# Nanobody variants against ribosomal protein uL24

A glutamate on a strand of the large ribosomal subunit protein uL24 from Streptococcus equi subsp. zooepidemicus lay at the centre of the site, where a nanobody met both its side chain and its backbone. All structures and binding effects described here were predicted by computation, and none was measured.

Target sequence: MFVKKGDKVRVIAGKDKGVEAVVLKALPKVNKVIVEGVAIIKKHQKPNSENPQGAIVEKEAPIHASNVQVLDKNGVAGRVGYKFVDGKKVRYNKKSGEVLD

Starting nanobody: QVQLVETGGGLVQPGGSLRLSCTASGFRFRFYIMNWVRQAPGKGLEWLSSIYSFGDRPLYADSVKGRFTISRDNAKNTLYLQMNSLQPDDTAVYFCAKSYDTGGLEAIAYWGQGTQVTVSS

Predicted complex (target, then binder):
Amino acid sequence: MFVKKGDKVRVIAGKDKGVEAVVLKALPKVNKVIVEGVAIIKKHQKPNSENPQGAIVEKEAPIHASNVQVLDKNGVAGRVGYKFVDGKKVRYNKKSGEVLD
Amino acid sequence: QVQLVETGGGLVQPGGSLRLSCTASGFRFRFYIMNWVRQAPGKGLEWLSSIYSFGDRPLYADSVKGRFTISRDNAKNTLYLQMNSLQPDDTAVYFCAKSYDTGGLEAIAYWGQGTQVTVSS
Repeated sequence: MFVKKGDKVRVIAGKDKGVEAVVLKALPKVNKVIVEGVAIIKKHQKPNSENPQGAIVEKEAPIHASNVQVLDKNGVAGRVGYKFVDGKKVRYNKKSGEVLD
Repeated sequence: QVQLVETGGGLVQPGGSLRLSCTASGFRFRFYIMNWVRQAPGKGLEWLSSIYSFGDRPLYADSVKGRFTISRDNAKNTLYLQMNSLQPDDTAVYFCAKSYDTGGLEAIAYWGQGTQVTVSS
């Protein structure tokens, strides 16, 4: 998957379009990511020993990876390409040419 | 609803400085690219500067590079423009703007009411 946990991304589609934030988690099996502050849902937390009545919490729902682009070190959002540098396969921003790894 | 309120404009002599502020409400300010744009009398809109939500590596138009500094305080939902070495050609209404991308004027979604800056002897 072209996007990793810890990447800075820009959301390019949907109701959160324009948001720039960090990837909290990558879900490669379903090609989805969890991004800080994006796709916030309210979830009823079941009762437990710390909150016997339960609670309503907000958390980020997964979004499809195609809805984001990775920001390079200069903040340029672009599609991710791959190339070899010193015998290692690395990600790079196809728009700026900057290496992401 | 999105509100952007610019303050800090006024009359200043050539070579002087001003600091503009823009207070944002109605959206999650810290997540969005913010911009300064101006309109001189009888002229079209001119994009001046953009700053990413993380606050580093701002962008400037060549006309203001080196003289103007954009910054933001995400805790206060406030955008700033420090303007130094002002010249009469800088006379304009200055607008704070929210955008979806760094694509200049075309990417701008919302605008403030503007603040007047006048540079004259």

Numbering ran sequentially along each chain, making that glutamate target Glu20. Each step made one swap in the incumbent, the best binder so far.

## Step 1: p.Ser53Tyr

With p.Ser53Tyr, engagement with the target was predicted to be severely impaired. In CDR2, Ser53 had hydrogen-bonded to the backbone and side chain of target Glu20. The variant had no reliable pose, possibly because a ring could not fit so close to the strand.

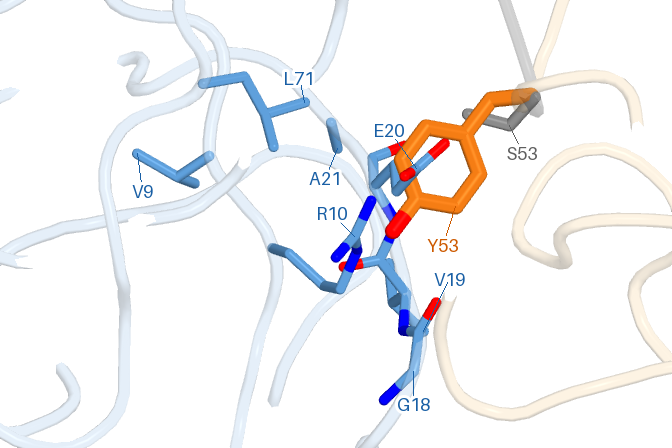
The p.Ser53Tyr swap overlaid on the incumbent's pose near target Glu20, with the old side chain gray, the new one orange and target residues blue. In every panel, a dashed line is a polar contact in that particular model; the text goes by what most predictions agree on, which may be fewer bonds.

## Step 2: p.Asp101Trp

In the model, p.Asp101Trp appeared to compromise binding heavily. Asp101 in CDR3 had formed a salt bridge with target Arg10, which an uncharged indole could not replace. The variant's placement was uncertain.

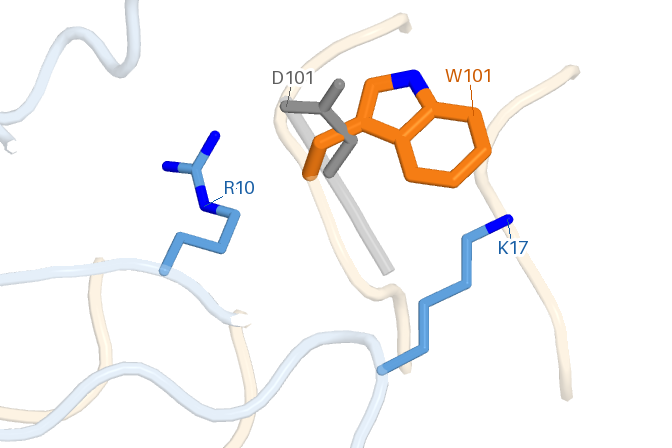
The p.Asp101Trp swap on the incumbent's pose, near target Arg10 and Lys17.

## Step 3: p.Arg30Gln

Given p.Arg30Gln, the variant was expected to fall far short of the incumbent in binding. Arg30 in CDR1 had made a salt bridge with target Glu36. No dependable pose emerged, but the loss of positive charge was a plausible cause.

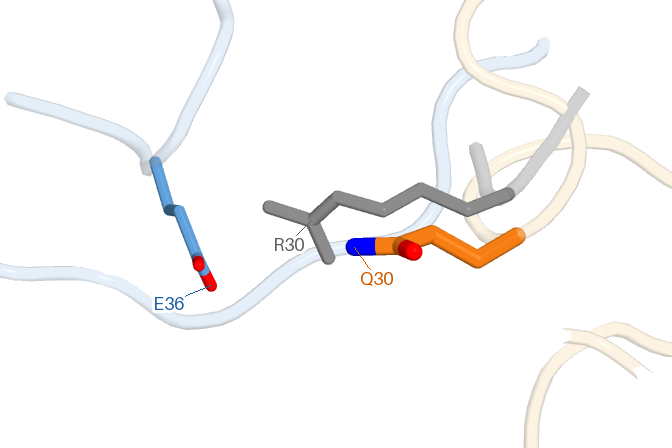
The p.Arg30Gln swap beside target Glu36.

## Step 4: p.Tyr100Asn

After p.Tyr100Asn, the modelled binder held the target more loosely than the incumbent did. Tyr100 in CDR3 had rested against target Lys17 and Gly18. Asparagine probably covered less of this surface, although its contacts remained unresolved.

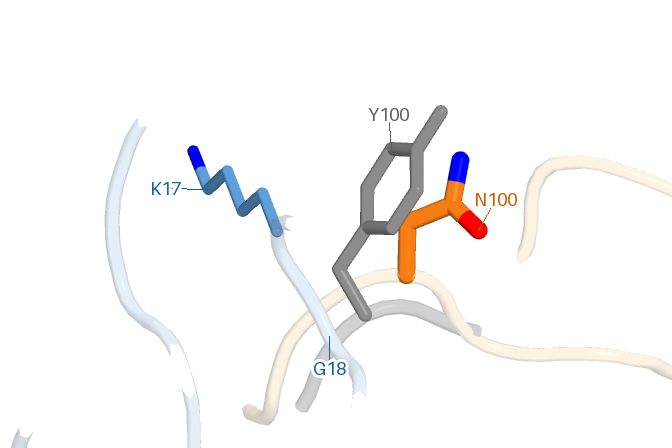
The p.Tyr100Asn swap beside target Lys17 and Gly18.

## Step 5: p.Asp101Ser

The p.Asp101Ser swap was predicted to weaken engagement greatly. It removed the charge that paired with target Arg10 and left no trustworthy pose. Small serine fared poorly, as bulky tryptophan had, suggesting that the missing carboxylate mattered.

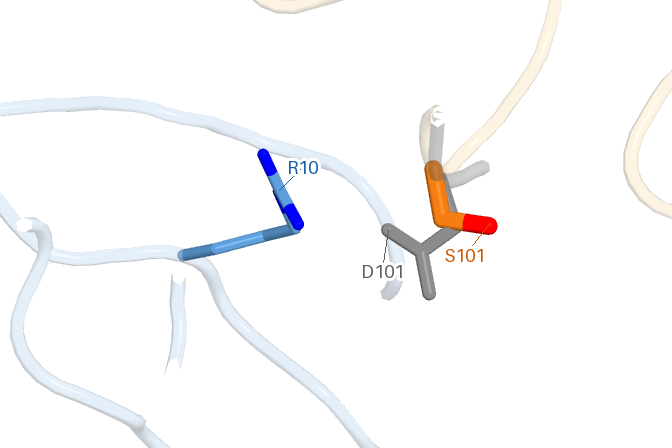
The p.Asp101Ser swap on the incumbent's pose, near target Arg10.

## Step 6: p.Arg28Thr

By computation, p.Arg28Thr appeared to undermine binding severely. Arg28 in CDR1 had formed a salt bridge with target Asp16 and a hydrogen bond to the backbone of target Gly37. Threonine presumably lacked the charge and reach for these, and the complex could not be modelled with confidence.

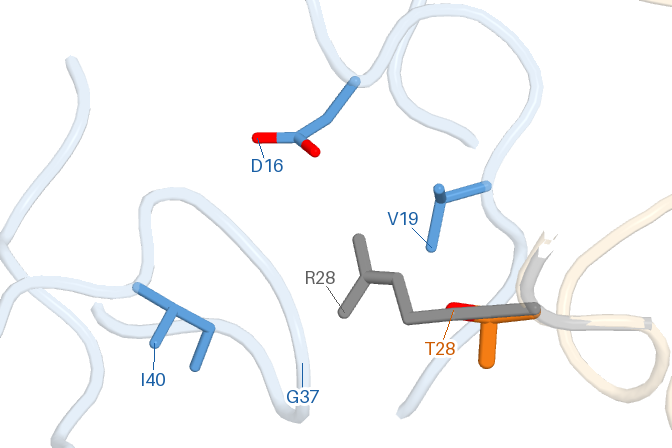
The p.Arg28Thr swap on the incumbent's pose, near target Asp16 and Gly37.

## Step 7: p.Tyr100His

With p.Tyr100His, expected binding fell far below the incumbent's. The pose was uncertain, so packing against target Lys17 and Gly18 could not be confirmed. Like asparagine, the smaller, more polar ring seemed a poor substitute for tyrosine's broad face.

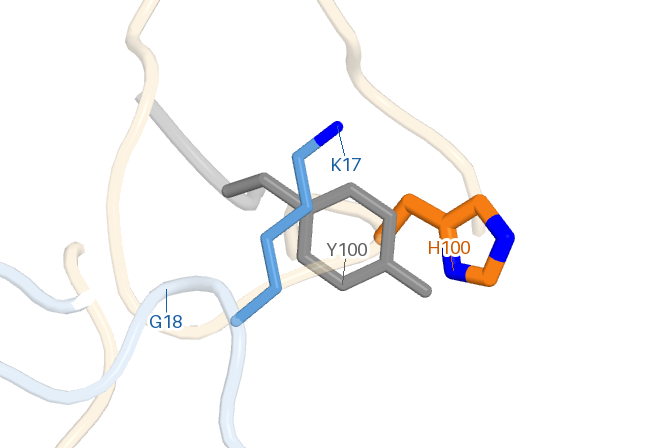
The p.Tyr100His swap on the incumbent's pose, near target Lys17 and Gly18.

## Step 8: p.Phe54Tyr

After p.Phe54Tyr, the predicted hold on the target was much looser. Phe54 in CDR2 had lain against target Lys8, Glu20, Ala21 and Val22. The variant was not reliably placed, and the added hydroxyl may have been hard to accommodate on this partly nonpolar patch.

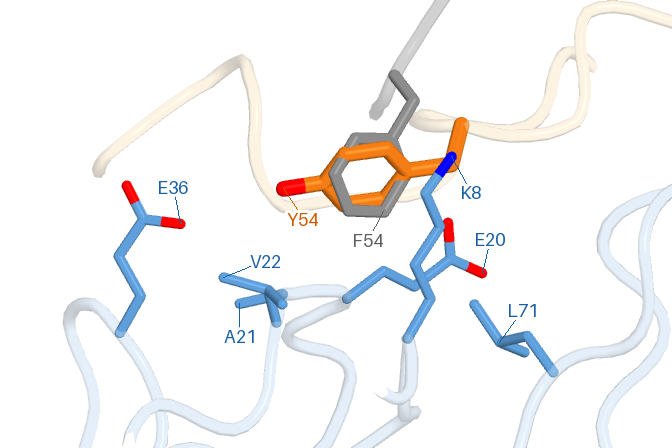
The p.Phe54Tyr swap among target Lys8, Glu20, Ala21 and Val22.

## Step 9: p.Ser53Gly

Taking on p.Ser53Gly was predicted to impair engagement sharply. Serine had fitted closely against target Glu20, whereas glycine gave no clear pose. Removing the whole side chain may have left a gap and made CDR2 too flexible.

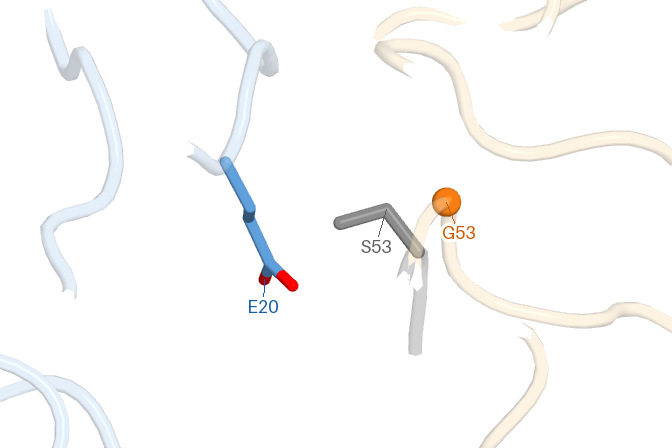
The p.Ser53Gly swap beside target Glu20.

## Step 10: p.Asp101Glu

In the predictions, p.Asp101Glu appeared to compromise binding. Glutamate kept the charge and cost less than tryptophan or serine, but its pose was still doubtful. The salt bridge to target Arg10 probably depended on aspartate's length as well.

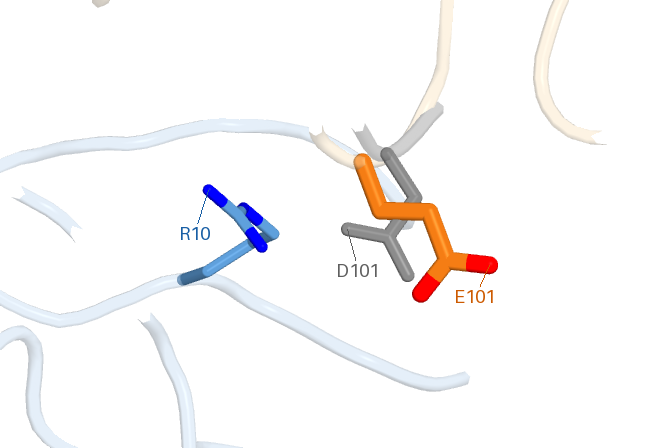
The p.Asp101Glu swap beside target Arg10.

## Step 11: p.Arg57Val

Given p.Arg57Val, the variant was expected to surpass the incumbent in binding, and it replaced the starting design. Both residues at this CDR2 position leaned on target Asn74, so the contacts did not explain the gain. Shedding a flexible, positive side chain near target Lys73 may have helped.

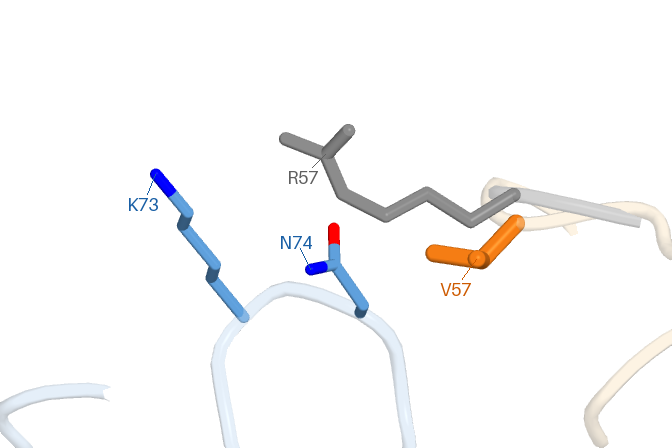
The p.Arg57Val swap beside target Lys73 and Asn74.

## Step 12: p.Phe54Glu

After p.Phe54Glu, the modelled binder held on far more loosely than the new incumbent. No convincing pose was obtained. The swap probably sacrificed the ring's packing on target Ala21 and Val22 while bringing a like charge close to target Glu20.

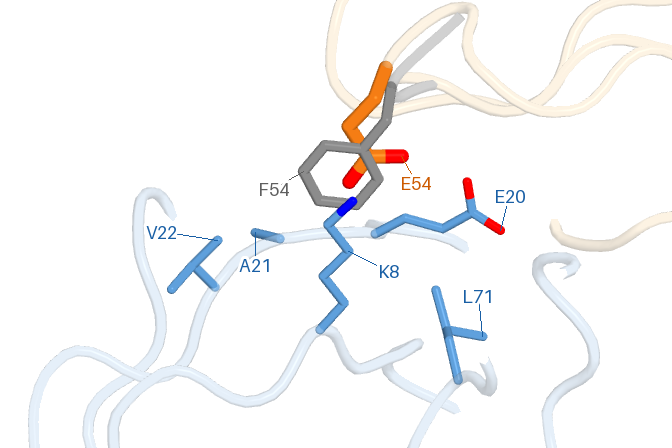
The p.Phe54Glu swap on the incumbent's pose, near target Lys8, Glu20 and Val22.

## Step 13: p.Phe54Trp

With p.Phe54Trp, engagement was predicted to be impaired. Tryptophan kept contact with target Lys8, Glu20 and Ala21 but exchanged target Val22 for Leu71. Together with the tyrosine and glutamate results, this suggested a patch matched to phenylalanine's size and nonpolar character.

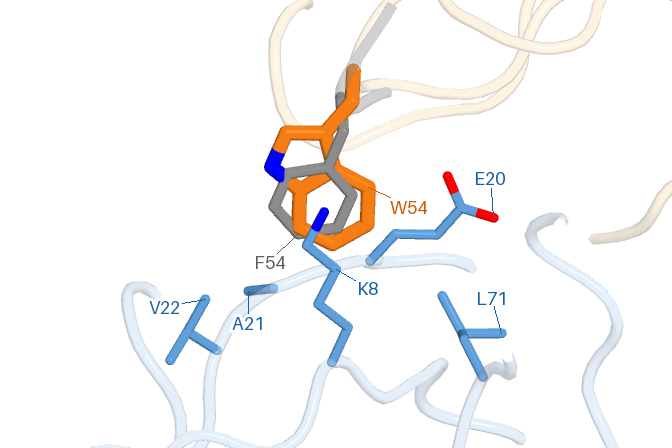
The p.Phe54Trp swap among target Lys8, Glu20, Val22 and Leu71.

## Step 14: p.Arg28Thr

Repeated in the binder carrying Val57, p.Arg28Thr appeared to reduce computed binding. Here Arg28 had made only the hydrogen bond to the backbone of target Gly37, and threonine again left the pose unsettled. Arginine's reach thus seemed useful even without the salt bridge.

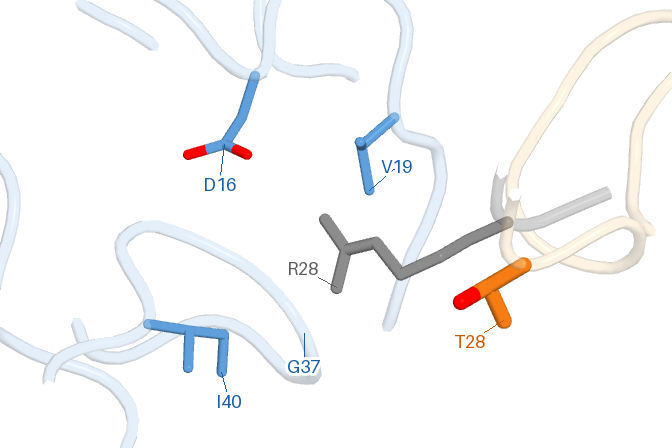
The p.Arg28Thr swap near target Asp16, Val19, Gly37 and Ile40.

## Step 15: p.Ser53Ala

Given p.Ser53Ala, the variant was expected to bind better than the incumbent, and the swap was carried forward. Alanine gave up serine's side-chain hydrogen bonds to target Glu20 but kept the backbone hydrogen bond and the packing. Set against glycine and tyrosine, this implied that a small, snug side chain mattered more than a hydroxyl.

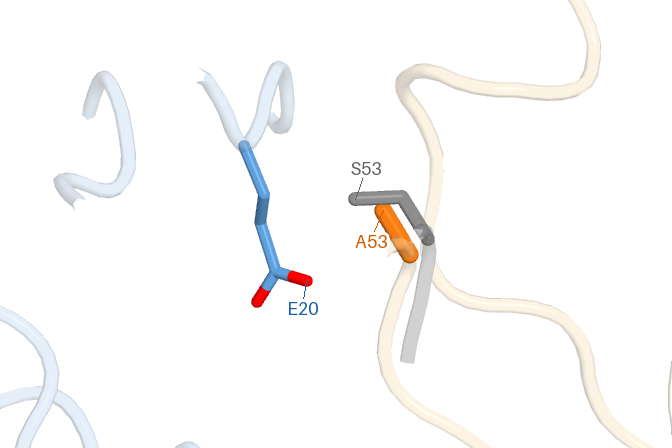
The p.Ser53Ala swap beside target Glu20.

## Step 16: p.Ile33Tyr

After p.Ile33Tyr, the predicted grip was much weaker than the incumbent's. Ile33 in CDR1 had pressed against target Glu20. The larger tyrosine may have crowded that residue, although the variant's geometry was too uncertain to tell.

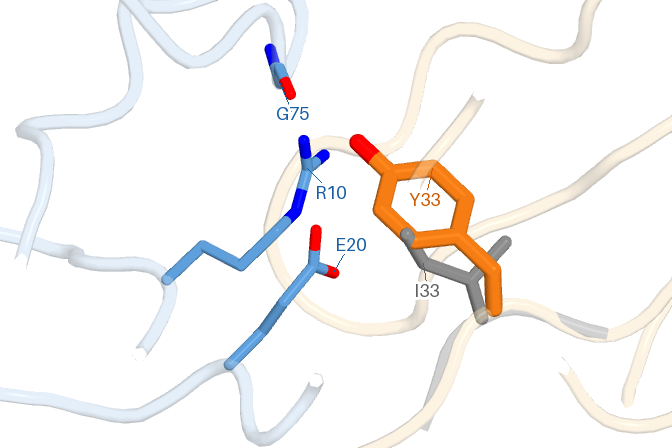
The p.Ile33Tyr swap on the incumbent's pose, near target Arg10, Glu20 and Gly75.

## Step 17: p.Tyr52Asn

With p.Tyr52Asn, engagement was predicted to be greatly enhanced, and the variant became the incumbent. Tyr52 in CDR2 had packed against target Glu20 and Gly75, whereas asparagine only grazed Glu20. Binder Phe54 also lost a contact it had made in the incumbent with target Leu71. These losses did not account for the gain, though removing the ring may have relieved crowding.

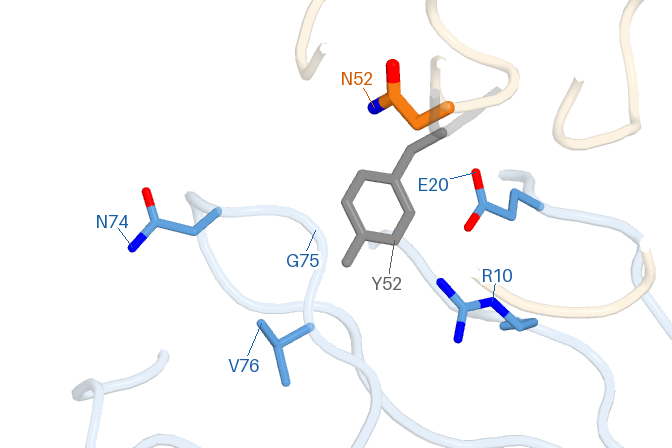
The p.Tyr52Asn swap near target Arg10, Glu20, Asn74 and Gly75.

## Step 18: p.Phe31Trp

In the model, p.Phe31Trp appeared to damage binding badly. Tryptophan retained this CDR1 position's packing on target Val19, Ala21, Glu36 and Gly37, and its backbone pairing with target Glu20. However, binder Arg30 lost its salt bridge to target Glu36, suggesting that the larger ring disturbed its neighbour.

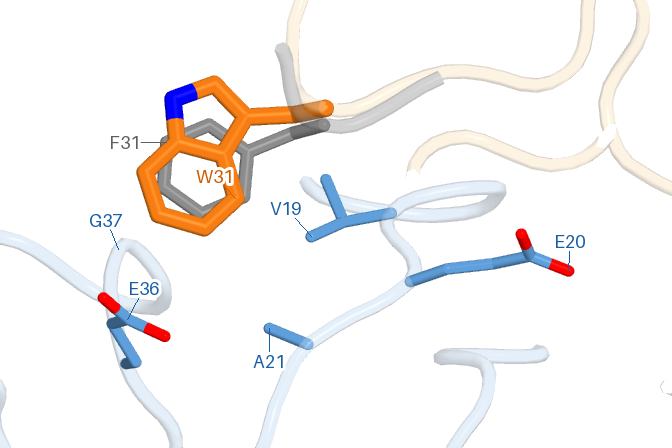
The p.Phe31Trp swap among target Val19, Ala21, Glu36 and Gly37.

## Step 19: p.Asp56Trp

Given p.Asp56Trp, the variant was expected to roughly equal the incumbent in binding, and it was not kept. In CDR2, a salt bridge with target Lys8 gave way to packing against target Lys8, Lys73, Asn74 and Gly75. Binder Phe54 gained contact with target Leu71, while binder Val57 lost touch with target Asn74. The changes apparently cancelled out.

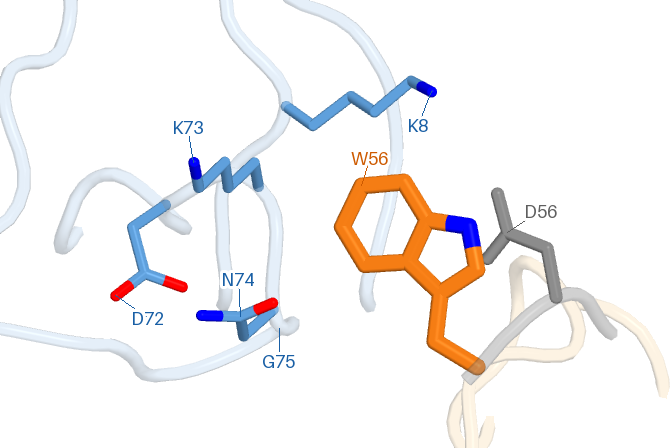
The p.Asp56Trp swap near target Lys8, Lys73, Asn74 and Gly75.

## Final design: p.Tyr52Asn + p.Ser53Ala + p.Arg57Val

The best design carried p.Tyr52Asn + p.Ser53Ala + p.Arg57Val, all in CDR2. It was predicted to bind far better than the start, and its interface was modelled with confidence.

Final sequence: QVQLVETGGGLVQPGGSLRLSCTASGFRFRFYIMNWVRQAPGKGLEWLSSINAFGDVPLYADSVKGRFTISRDNAKNTLYLQMNSLQPDDTAVYFCAKSYDTGGLEAIAYWGQGTQVTVSS

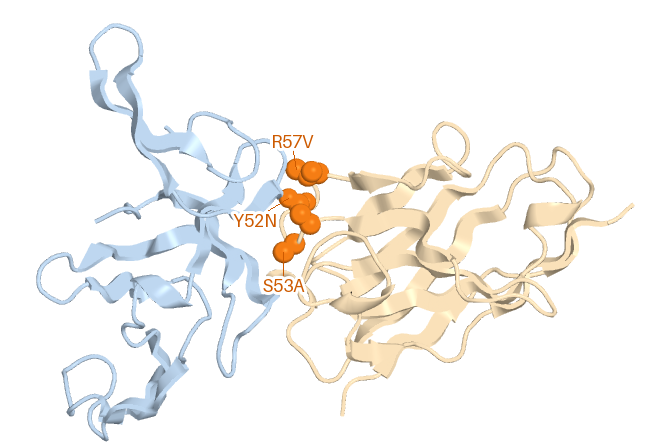
The whole final complex, with the target pale blue, the binder pale orange and the side chains that differ from the start as orange spheres.

The predictions favored a binder that approached the strand around target Glu20 closely, hydrogen-bonding to that residue through the backbones of binder Phe31 and Ala53. Phenylalanine suited binder positions 31 and 54, which between them covered target Val19, Ala21 and Val22. Binder Tyr100 lay over target Lys17 and Gly18, while Tyr32, which was never varied, met target Gly18 and Val19.

Around this core, they favored binder Arg30 opposite target Glu36, binder Asp101 opposite target Arg10, and binder Arg28 reaching the backbone of target Gly37. Compact side chains did best at binder positions 52, 53 and 57 (asparagine, alanine and valine), and position 56 accepted either aspartate or tryptophan.

In the binder, the predictions argued against larger rings at 31 and 54, an acid at 54, tyrosine at 33 or 53, glycine at 53 and smaller polar residues at 100. They also disfavored shorter, neutral side chains at 28 and 30, and every replacement tried for Asp101, even glutamate.